# Mutating a nanobody against a Pedobacter NTF2 family protein

The target is a nuclear transport factor 2 family protein from an unclassified Pedobacter.

Target sequence: METAVVNTKEFILSLIEAFDNNDVESILEHLSDDIEWTIIGHETLSGKNNIEEFFKAHPDMKMLSSTKDHMIIDGDSVAVNGEVDCVNESTGNRQDMFYCDIYDLKDGKVQRMTSYCVDKKQPEQEF

Starting nanobody, numbered sequentially along the chain: DVQLVESGGGLVQPGGSLRLSCAASGRTSSIYLTGWFRQAPGKEREFVVAITRGGRTYDAVSLEGRFTISRDNAKNTVYLQINSLRPEDTAVYYCASSTSLFIFFFDSVNYYNYWGQGTLVTVSS

Structure prediction before any mutation:
């Protein structure tokens, strides 16, 4: 129990670090061959090849950082929420969002990932 | 199945202002992001501004805040206000929309599913 929870936590933290470092090869290594990534309100990406093509279609979009406000582990399922900050390196344009990602593990790999992203409210500050 | 029609382009003097309109019809309830792009002669299509269904706006950093987007939901119309016009703002301006709730790539042309035919803005020197 304790060792399995620690290994699951460390595995998911390693995956999140790969996202934060924009390390697509490491991201794909955490995924099972039958991975399904559902981006709620957008699409479901099935299989590593489709996920790799998704990243290739947006080569200048990089994650700058994320927070991990909560991490909830229940068996082979992990939920993480927080805030994420991204940039388009070719334009300098930035975007920030609230997120909640749910990971379902099988055989030590992520088999399903469900992502909820909520746009942040427009800042009211003047310049 | 969304249709976008731009209007309001024309000839303006440097330092002037212009307001472009983008009227949407069809399955407009599926639109989560509406944006403006422009294409000057010999250049690639460039992101200008966008507005989400919730009213948050995104401005191109390179354009220094001279471009303001707004929306009239009752008319299904999005507006682009262009101020302090310069000769280098001469371009065809395109309205575009995305049906994806995930707006991660708001400044990429590949993100947008529907495009208008464009309206020409010419700033005389």
């Amino acid at each position: 129990m304790e060792t399995a929870v620690v290994n699951t936590k460390e595995f998911i933290l390693s995956l999140i670090e790969a996202f934060d470092n924009n390390d697509v090869e490491s991201i794909l290594e955490h995924l099972s061959d039958d991975i399904e990534w559902t981006i709620i309100g957008h699409e479901t990406l099935s299989g590593k090849n489709n996920i790799e093509e998704f990243f290739k279609a947006h080569p200048d979009m990089k994650m700058l950082s994320s927070t991990k406000d909560h991490m909830i582990i229940d068996g082979d399922s992990v939920a993480v929420n927080g805030e994420v900050d991204c940039v388009n390196e070719s334009t300098g344009n930035r975007q920030d969002m609230f997120y909640c990602d749910i990971y379902d593990l099988k055989d030590g790999k992520v088999q399903r990932m469900t992502s909820y992203c909520v746009d942040k409210k427009q800042p009211e500050q003047e310049f | 199945d969304v249709q976008l029609v731009e209007s309001g382009g024309g000839l303006v003097q440097p330092g002037g202002s212009l307001r472009l309109s983008c009227a949407a019809s069809g399955r407009t309830s599926s639109i989560y992001l509406t944006g403006w792009f422009r294409q000057a002669p010999g250049k690639e299509r460039e992101f200008v501004v966008a507005i989400t269904r919730g009213g948050r706006t995104y401005d191109a950093v390179s354009l220094e805040g001279r471009f303001t987007i707004s929306r009239d939901n009752a008319k299904n119309t999005v507006y682009l206000q262009i101020n302090s016009l310069r000769p280098e703002d001469t371009a065809v301006y395109y309205c575009a929309s995305s049906t994806s709730l995930f707006i991660f790539f708001f400044d990429s042309v590949n993100y947008y599913n529907y495009w208008g035919q464009g309206t020409l803005v010419t700033v005389s020197s």

Every structure here, and every gain, loss or tie, is a computational estimate rather than a measurement.

## CDR3 at the target's Met61 and Asn88

The first mutant is F104Q, in CDR3, where the binder's Phe104 rests against the target's Met61, Cys86 and Met97. It is far inferior to the starting design by the score. No reliable bound arrangement emerges. Those three sulfur-containing side chains form a greasy patch, probably a poor home for a polar amide.

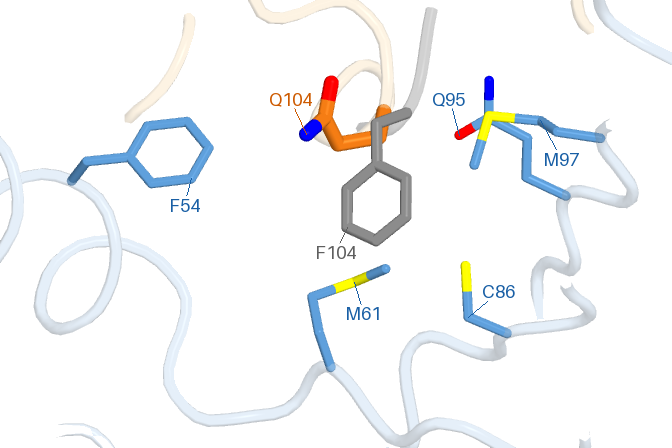
F104Q near the target's Met61, Cys86 and Met97, with the old side chain in gray, the new one in orange and target residues in blue. Each close-up shows one of several predicted models, with close polar atoms joined by dashes; some don't hold up in repeat predictions, and the text doesn't count them.

D107L replaces a CDR3 aspartate that hydrogen-bonds to the target's Asn88, Thr91 and Asn93. Predicted binding is sharply reduced, and the complex cannot be modelled with confidence. Leucine is close to aspartate in size but has no polar side-chain atoms, so it likely leaves this cluster without a partner.

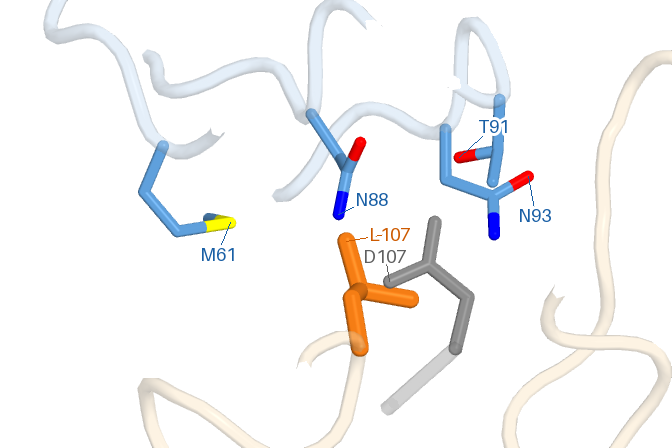
D107L beside the target's Asn88, Thr91 and Asn93.

## CDR2 and its CDR3 neighbors

In CDR2, Thr57 hydrogen-bonds to the target's Gln122 through both backbone and side chain. T57V keeps the shape and removes the hydroxyl. The mutation is predicted to be tolerated, with no real gain, so the starting design remains the current lead. Val57 retains the backbone bond, and the binder's Ile103 picks up contact with target Gln95. The hydroxyl appears dispensable.

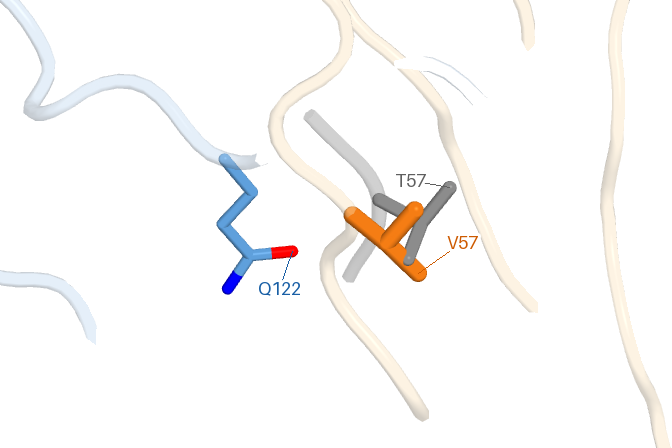
T57V next to the target's Gln122.

Y58R/F105V changes two aromatic residues. Tyr58 in CDR2 lies against the target's Gln95 and hydrogen-bonds to its Asp119, while Phe105 in CDR3 sits among target Phe54, His58 and Met61. This is a much poorer predicted binder, with no trustworthy placement on the target. Valine may be too short to fill the ring's space, and arginine may fit badly where tyrosine sat, but the two effects cannot be separated.

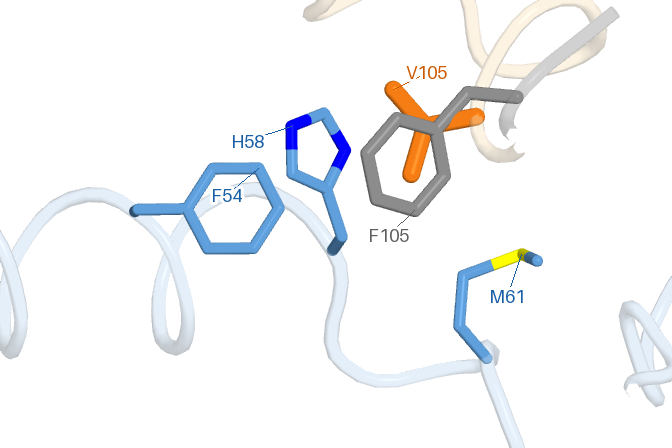
F105V among the target's Phe54, His58 and Met61.

Next is R56Y. The binder's Arg56 forms salt bridges with the target's Asp96 and Asp119, hydrogen-bonds to the backbone of its Lys120 and leans on its Gln122. The mutation is predicted to be severely damaging. The model finds no convincing way to dock it, plausibly because a neutral ring cannot replace a positive charge between two carboxylates.

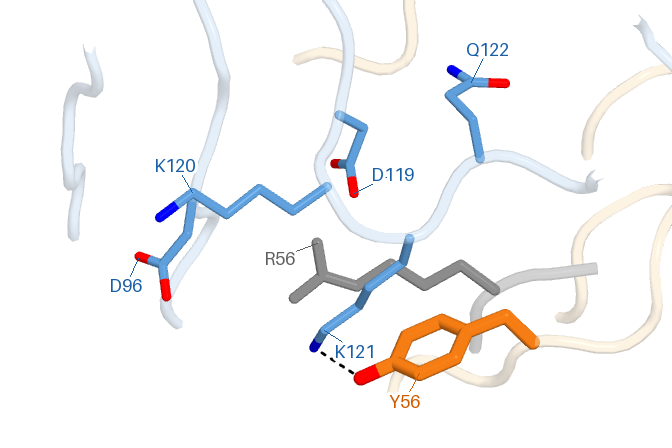
R56Y with the target's Asp96, Asp119, Lys120 and Gln122.

Y58W/I103L enlarges the CDR2 ring that meets target Gln95 and Asp119. It also reshapes Ile103 in CDR3, which touches that same Asp119 and bonds to Gln95 through its backbone. The pair is predicted to diminish binding greatly, and the docking becomes uncertain. Both positions face the same polar spot, so crowding or the loss of the tyrosine hydroxyl could be responsible.

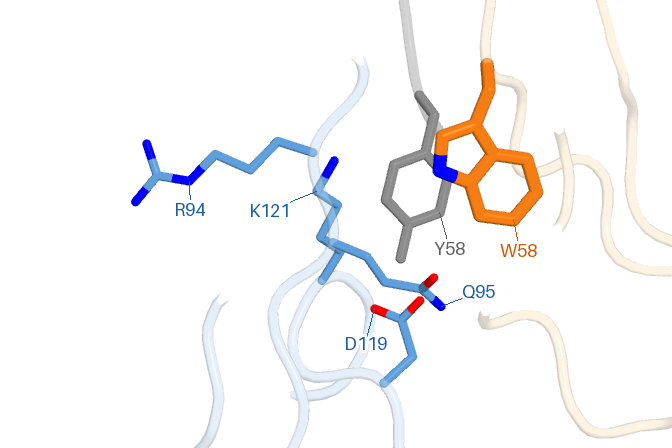
Y58W near the target's Gln95 and Asp119.

## Along the CDR3 loop

The binder's Phe106 lies along a target strand, over Asn93, Arg94 and Gln95, and F106S cuts it down to serine. The mutant is far inferior by the score and yields no dependable complex. Even polar residues offer backbone and methylene surfaces for a ring to cover, and serine is probably too small to do that job.

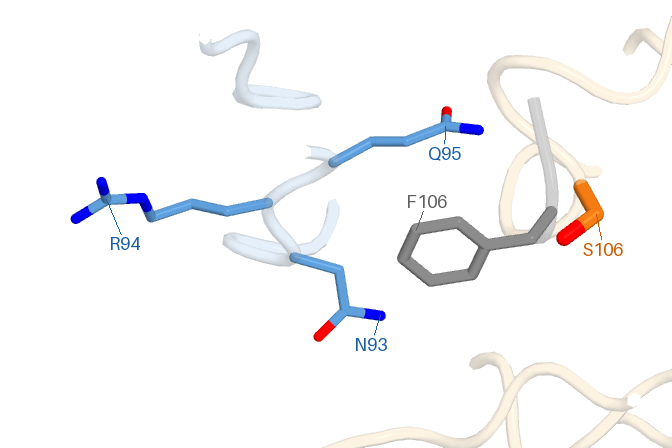
F106S over the target's Asn93, Arg94 and Gln95.

L101S makes a similar cut at Leu101, which touches the target's Gly41 and shares a backbone-to-backbone hydrogen bond with it. Predicted binding is improved, and this mutant becomes the current lead. Ser101 keeps the backbone bond without the side-chain contact. Elsewhere, the binder's Tyr58 gains a hydrogen bond to target Gln95, while its Ile103 loses one. The backbone seems to be what matters at 101, though these contacts do not clearly explain the gain.

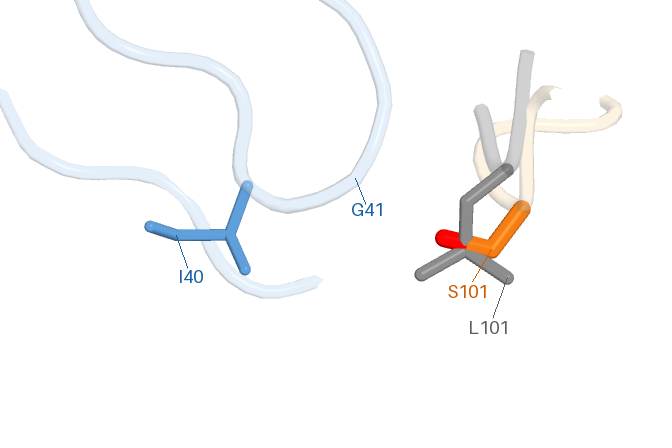
L101S beside the target's Ile40 and Gly41.

S100V/F104K alters Ser100, which hydrogen-bonds to the target's His42, together with Phe104 on the target's Met61, Cys86 and Met97 patch. It is a far poorer predicted binder than the current lead. Val100 still touches His42 but cannot bond to it, and Lys104 leaves the patch for target His58. The binder's Phe105 now reaches target Cys86 and Val87, while other contacts go, including the salt bridge from binder Arg56 to target Asp119. A charge is likely unwelcome in the greasy patch, although the valine may share the blame.

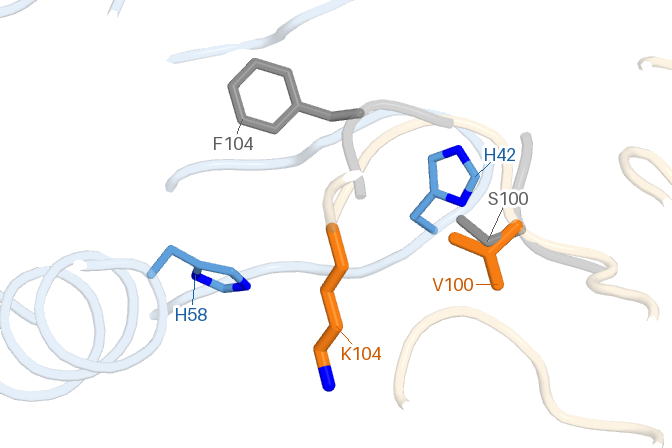
F104K and S100V near the target's His58 and His42, with the old binder overlaid on the new pose.

D107S puts a small polar residue in place of the aspartate that bonds to target Asn88, Thr91 and Asn93. Predicted binding is heavily reduced, with no credible bound model. Taken with the leucine result, this suggests that polarity alone is not enough, and that the site needs the carboxylate's reach and two accepting oxygens.

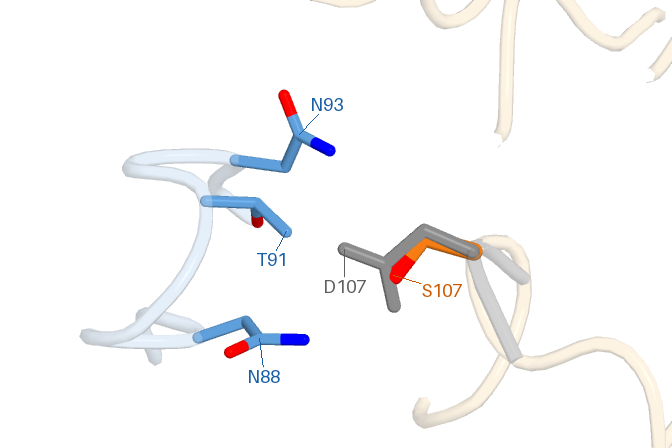
D107S laid onto the earlier design's pose, beside the target's Asn88, Thr91 and Asn93.

In the current lead, Ile103 presses against the target's Gln95 and Asp119. I103T keeps its beta branch and introduces a hydroxyl. This is predicted to boost binding greatly, and it is carried forward alongside L101S. Thr103 hydrogen-bonds to both target residues. The binder's Tyr32 in CDR1 also bonds to target Asp119, while binder Arg56 gives up its salt bridge there. The binder's Phe104 shifts from target Met61 toward Val84 and Gln95. The likely reason for the gain is that two polar groups once covered by hydrocarbon now have a bonding partner.

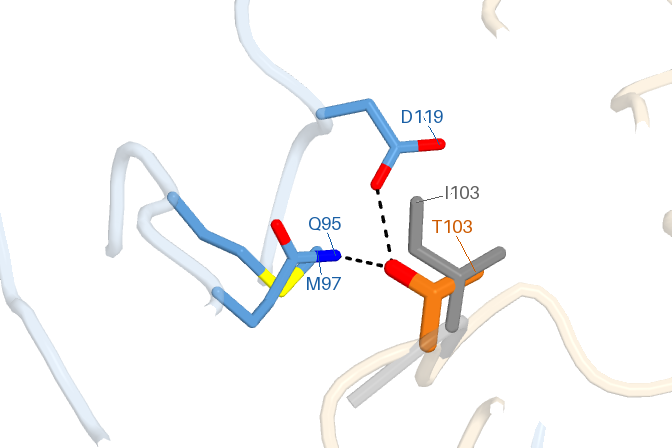
I103T with the target's Gln95, Met97 and Asp119.

S101E/F106S adds a negative charge where the binder's backbone pairs with target Gly41, and removes the ring lying over target Asn93, Arg94 and Gln95. The combination is predicted to be very damaging, and its position on the target is unresolved. F106S alone had a similar effect earlier, so little can be concluded about the glutamate.

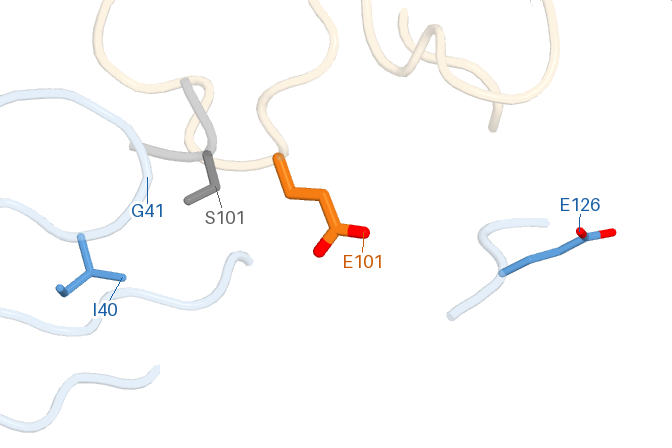
S101E near the target's Ile40 and Gly41.

F104M/F106Y revisits two CDR3 rings. Phe104 now contacts target Val84, Cys86, Gln95, Met97 and Cys117, and Phe106 still covers the target's Asn93 to Gln95 stretch. The mutant is superior by the score and takes over as the current lead. Met104 touches target Met61, Cys86, Gln95 and Met97. Tyr106 keeps the ring's contacts and adds a hydrogen bond to the backbone of target Arg94. A flexible nonpolar chain may settle well into the patch, and the extra bond may help, but neither mutation is tested alone.

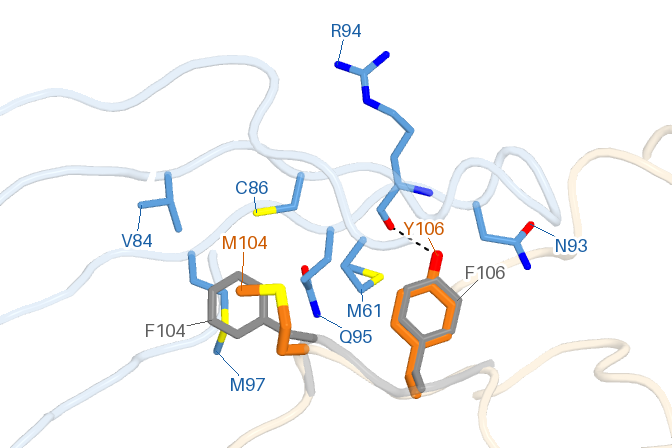
F104M and F106Y with the target's Met61, Cys86, Met97, Asn93, Arg94 and Gln95.

D107S is now tried on this lead, where Asp107 still bonds to the target's Asn88, Thr91 and Asn93. It is a much poorer predicted binder, again without a well-defined complex. The gains elsewhere in CDR3 apparently cannot make up for the carboxylate.

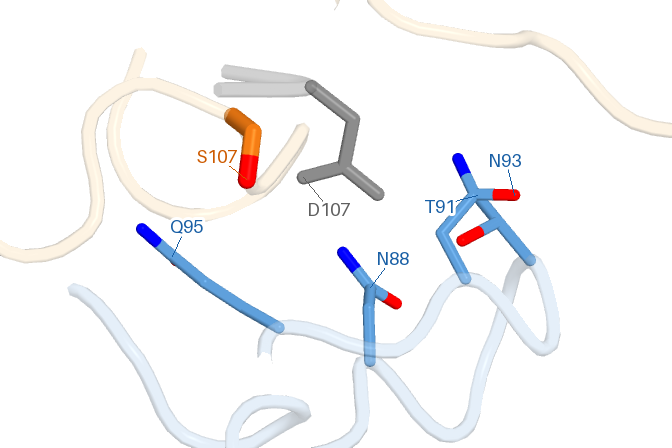
D107S with the target's Asn88, Thr91, Asn93 and Gln95.

## Around the target's Gly41 and His42

S101L restores the original leucine at the position whose backbone bonds to target Gly41. Predicted binding is essentially unchanged, and the current lead keeps its serine. Leu101 holds the backbone bond and touches Gly41 again, while the binder's Phe102 gains contact with target Met97. Serine's earlier advantage therefore seems to depend on the surrounding residues.

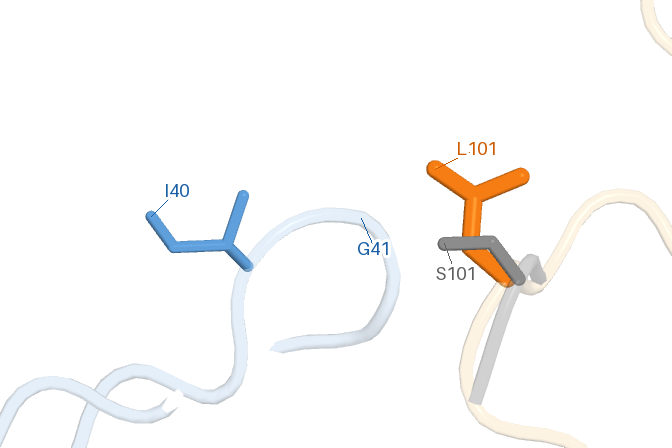
S101L next to the target's Ile40 and Gly41.

R56Q/F102G spans two loops. Arg56 in CDR2 forms a salt bridge with target Asp96 and contacts target Lys120 and Gln122, while Phe102 in CDR3 nestles against target Ile39, His42 and Cys117. The pair is predicted to diminish binding sharply. The nanobody shifts, with Gln56 moving to target Lys121 and Pro123, and Gly102 only grazing target Gly41 and His42. Hydrogen bonds from binder Tyr32 and Thr57 disappear, and a little new packing by its Tyr58 and Tyr111 does not compensate. Losing either the charge or the ring could plausibly loosen the fit.

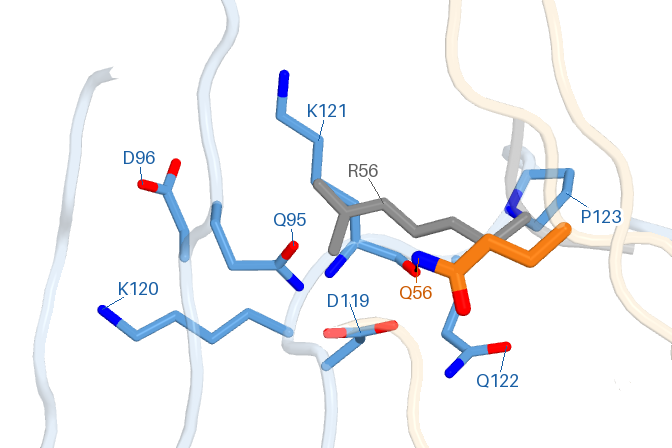
R56Q near the target's Asp96, Lys120, Lys121, Gln122 and Pro123.

S100G/S101D changes adjacent serines: Ser100 bonds to the target's His42, and Ser101 pairs its backbone with the target's Gly41. The mutant is far inferior by the score. Both hydrogen bonds vanish, leaving Gly100 brushing target Gly41 and Asp101 in faint contact with target Ile40, Gly41 and Cys117. Glycine's flexibility, aspartate's charge or both may unseat this part of the loop.

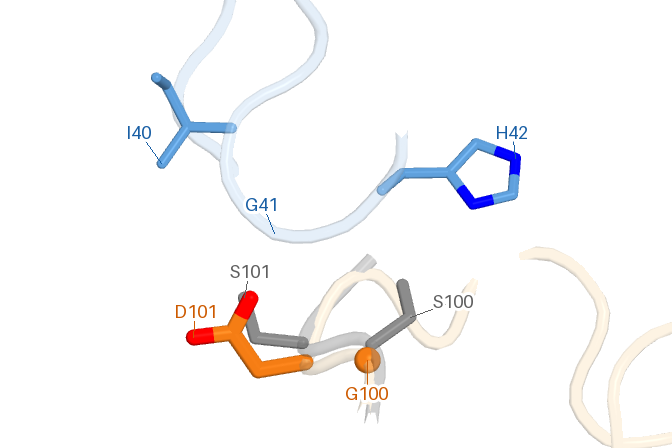
S100G and S101D beside the target's Ile40, Gly41 and His42.

## The whole interface

The best design overall carries L101S/I103T/F104M/F106Y. It is a far better predicted binder than the starting nanobody, and its interface is modelled with confidence.

Final sequence: DVQLVESGGGLVQPGGSLRLSCAASGRTSSIYLTGWFRQAPGKEREFVVAITRGGRTYDAVSLEGRFTISRDNAKNTVYLQINSLRPEDTAVYYCASSTSSFTMFYDSVNYYNYWGQGTLVTVSS

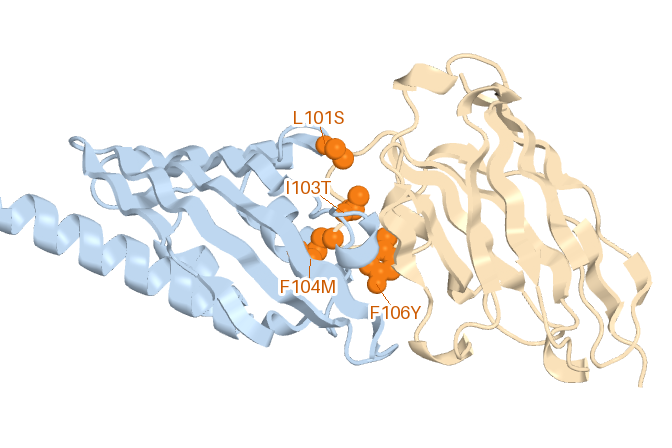
The final complex, with the target in pale blue, the binder in pale orange and side chains that differ from the start as orange spheres.

The predictions favor a CDR3 that matches each patch of this target with its own chemistry. Binder position 104 suits a sizeable nonpolar residue, methionine or phenylalanine, against target Met61, Cys86 and Met97. Position 106 suits an aromatic ring over the target's Asn93 to Gln95 strand. The phenylalanines at 102 and 105 also look worth keeping, though each was changed only alongside another residue.

On the polar side, the clearest predicted gain comes from threonine at binder position 103, bonding to target Gln95 and Asp119. The models also favor the binder's Asp107 at target Asn88, Thr91 and Asn93, and its Arg56 at target Asp96. On evidence from double mutants alone, they favor retaining binder Tyr58 and Ser100. Positions 57 and 101 appear to work mainly through their backbones, accepting threonine or valine and serine or leucine, respectively.

The changes to avoid, by these predictions, are a polar or charged residue at 104, a small one at 106, and loss of the charges at 56 and 107. Acidic residues at 101 are suspect too, although they appear only in pairs.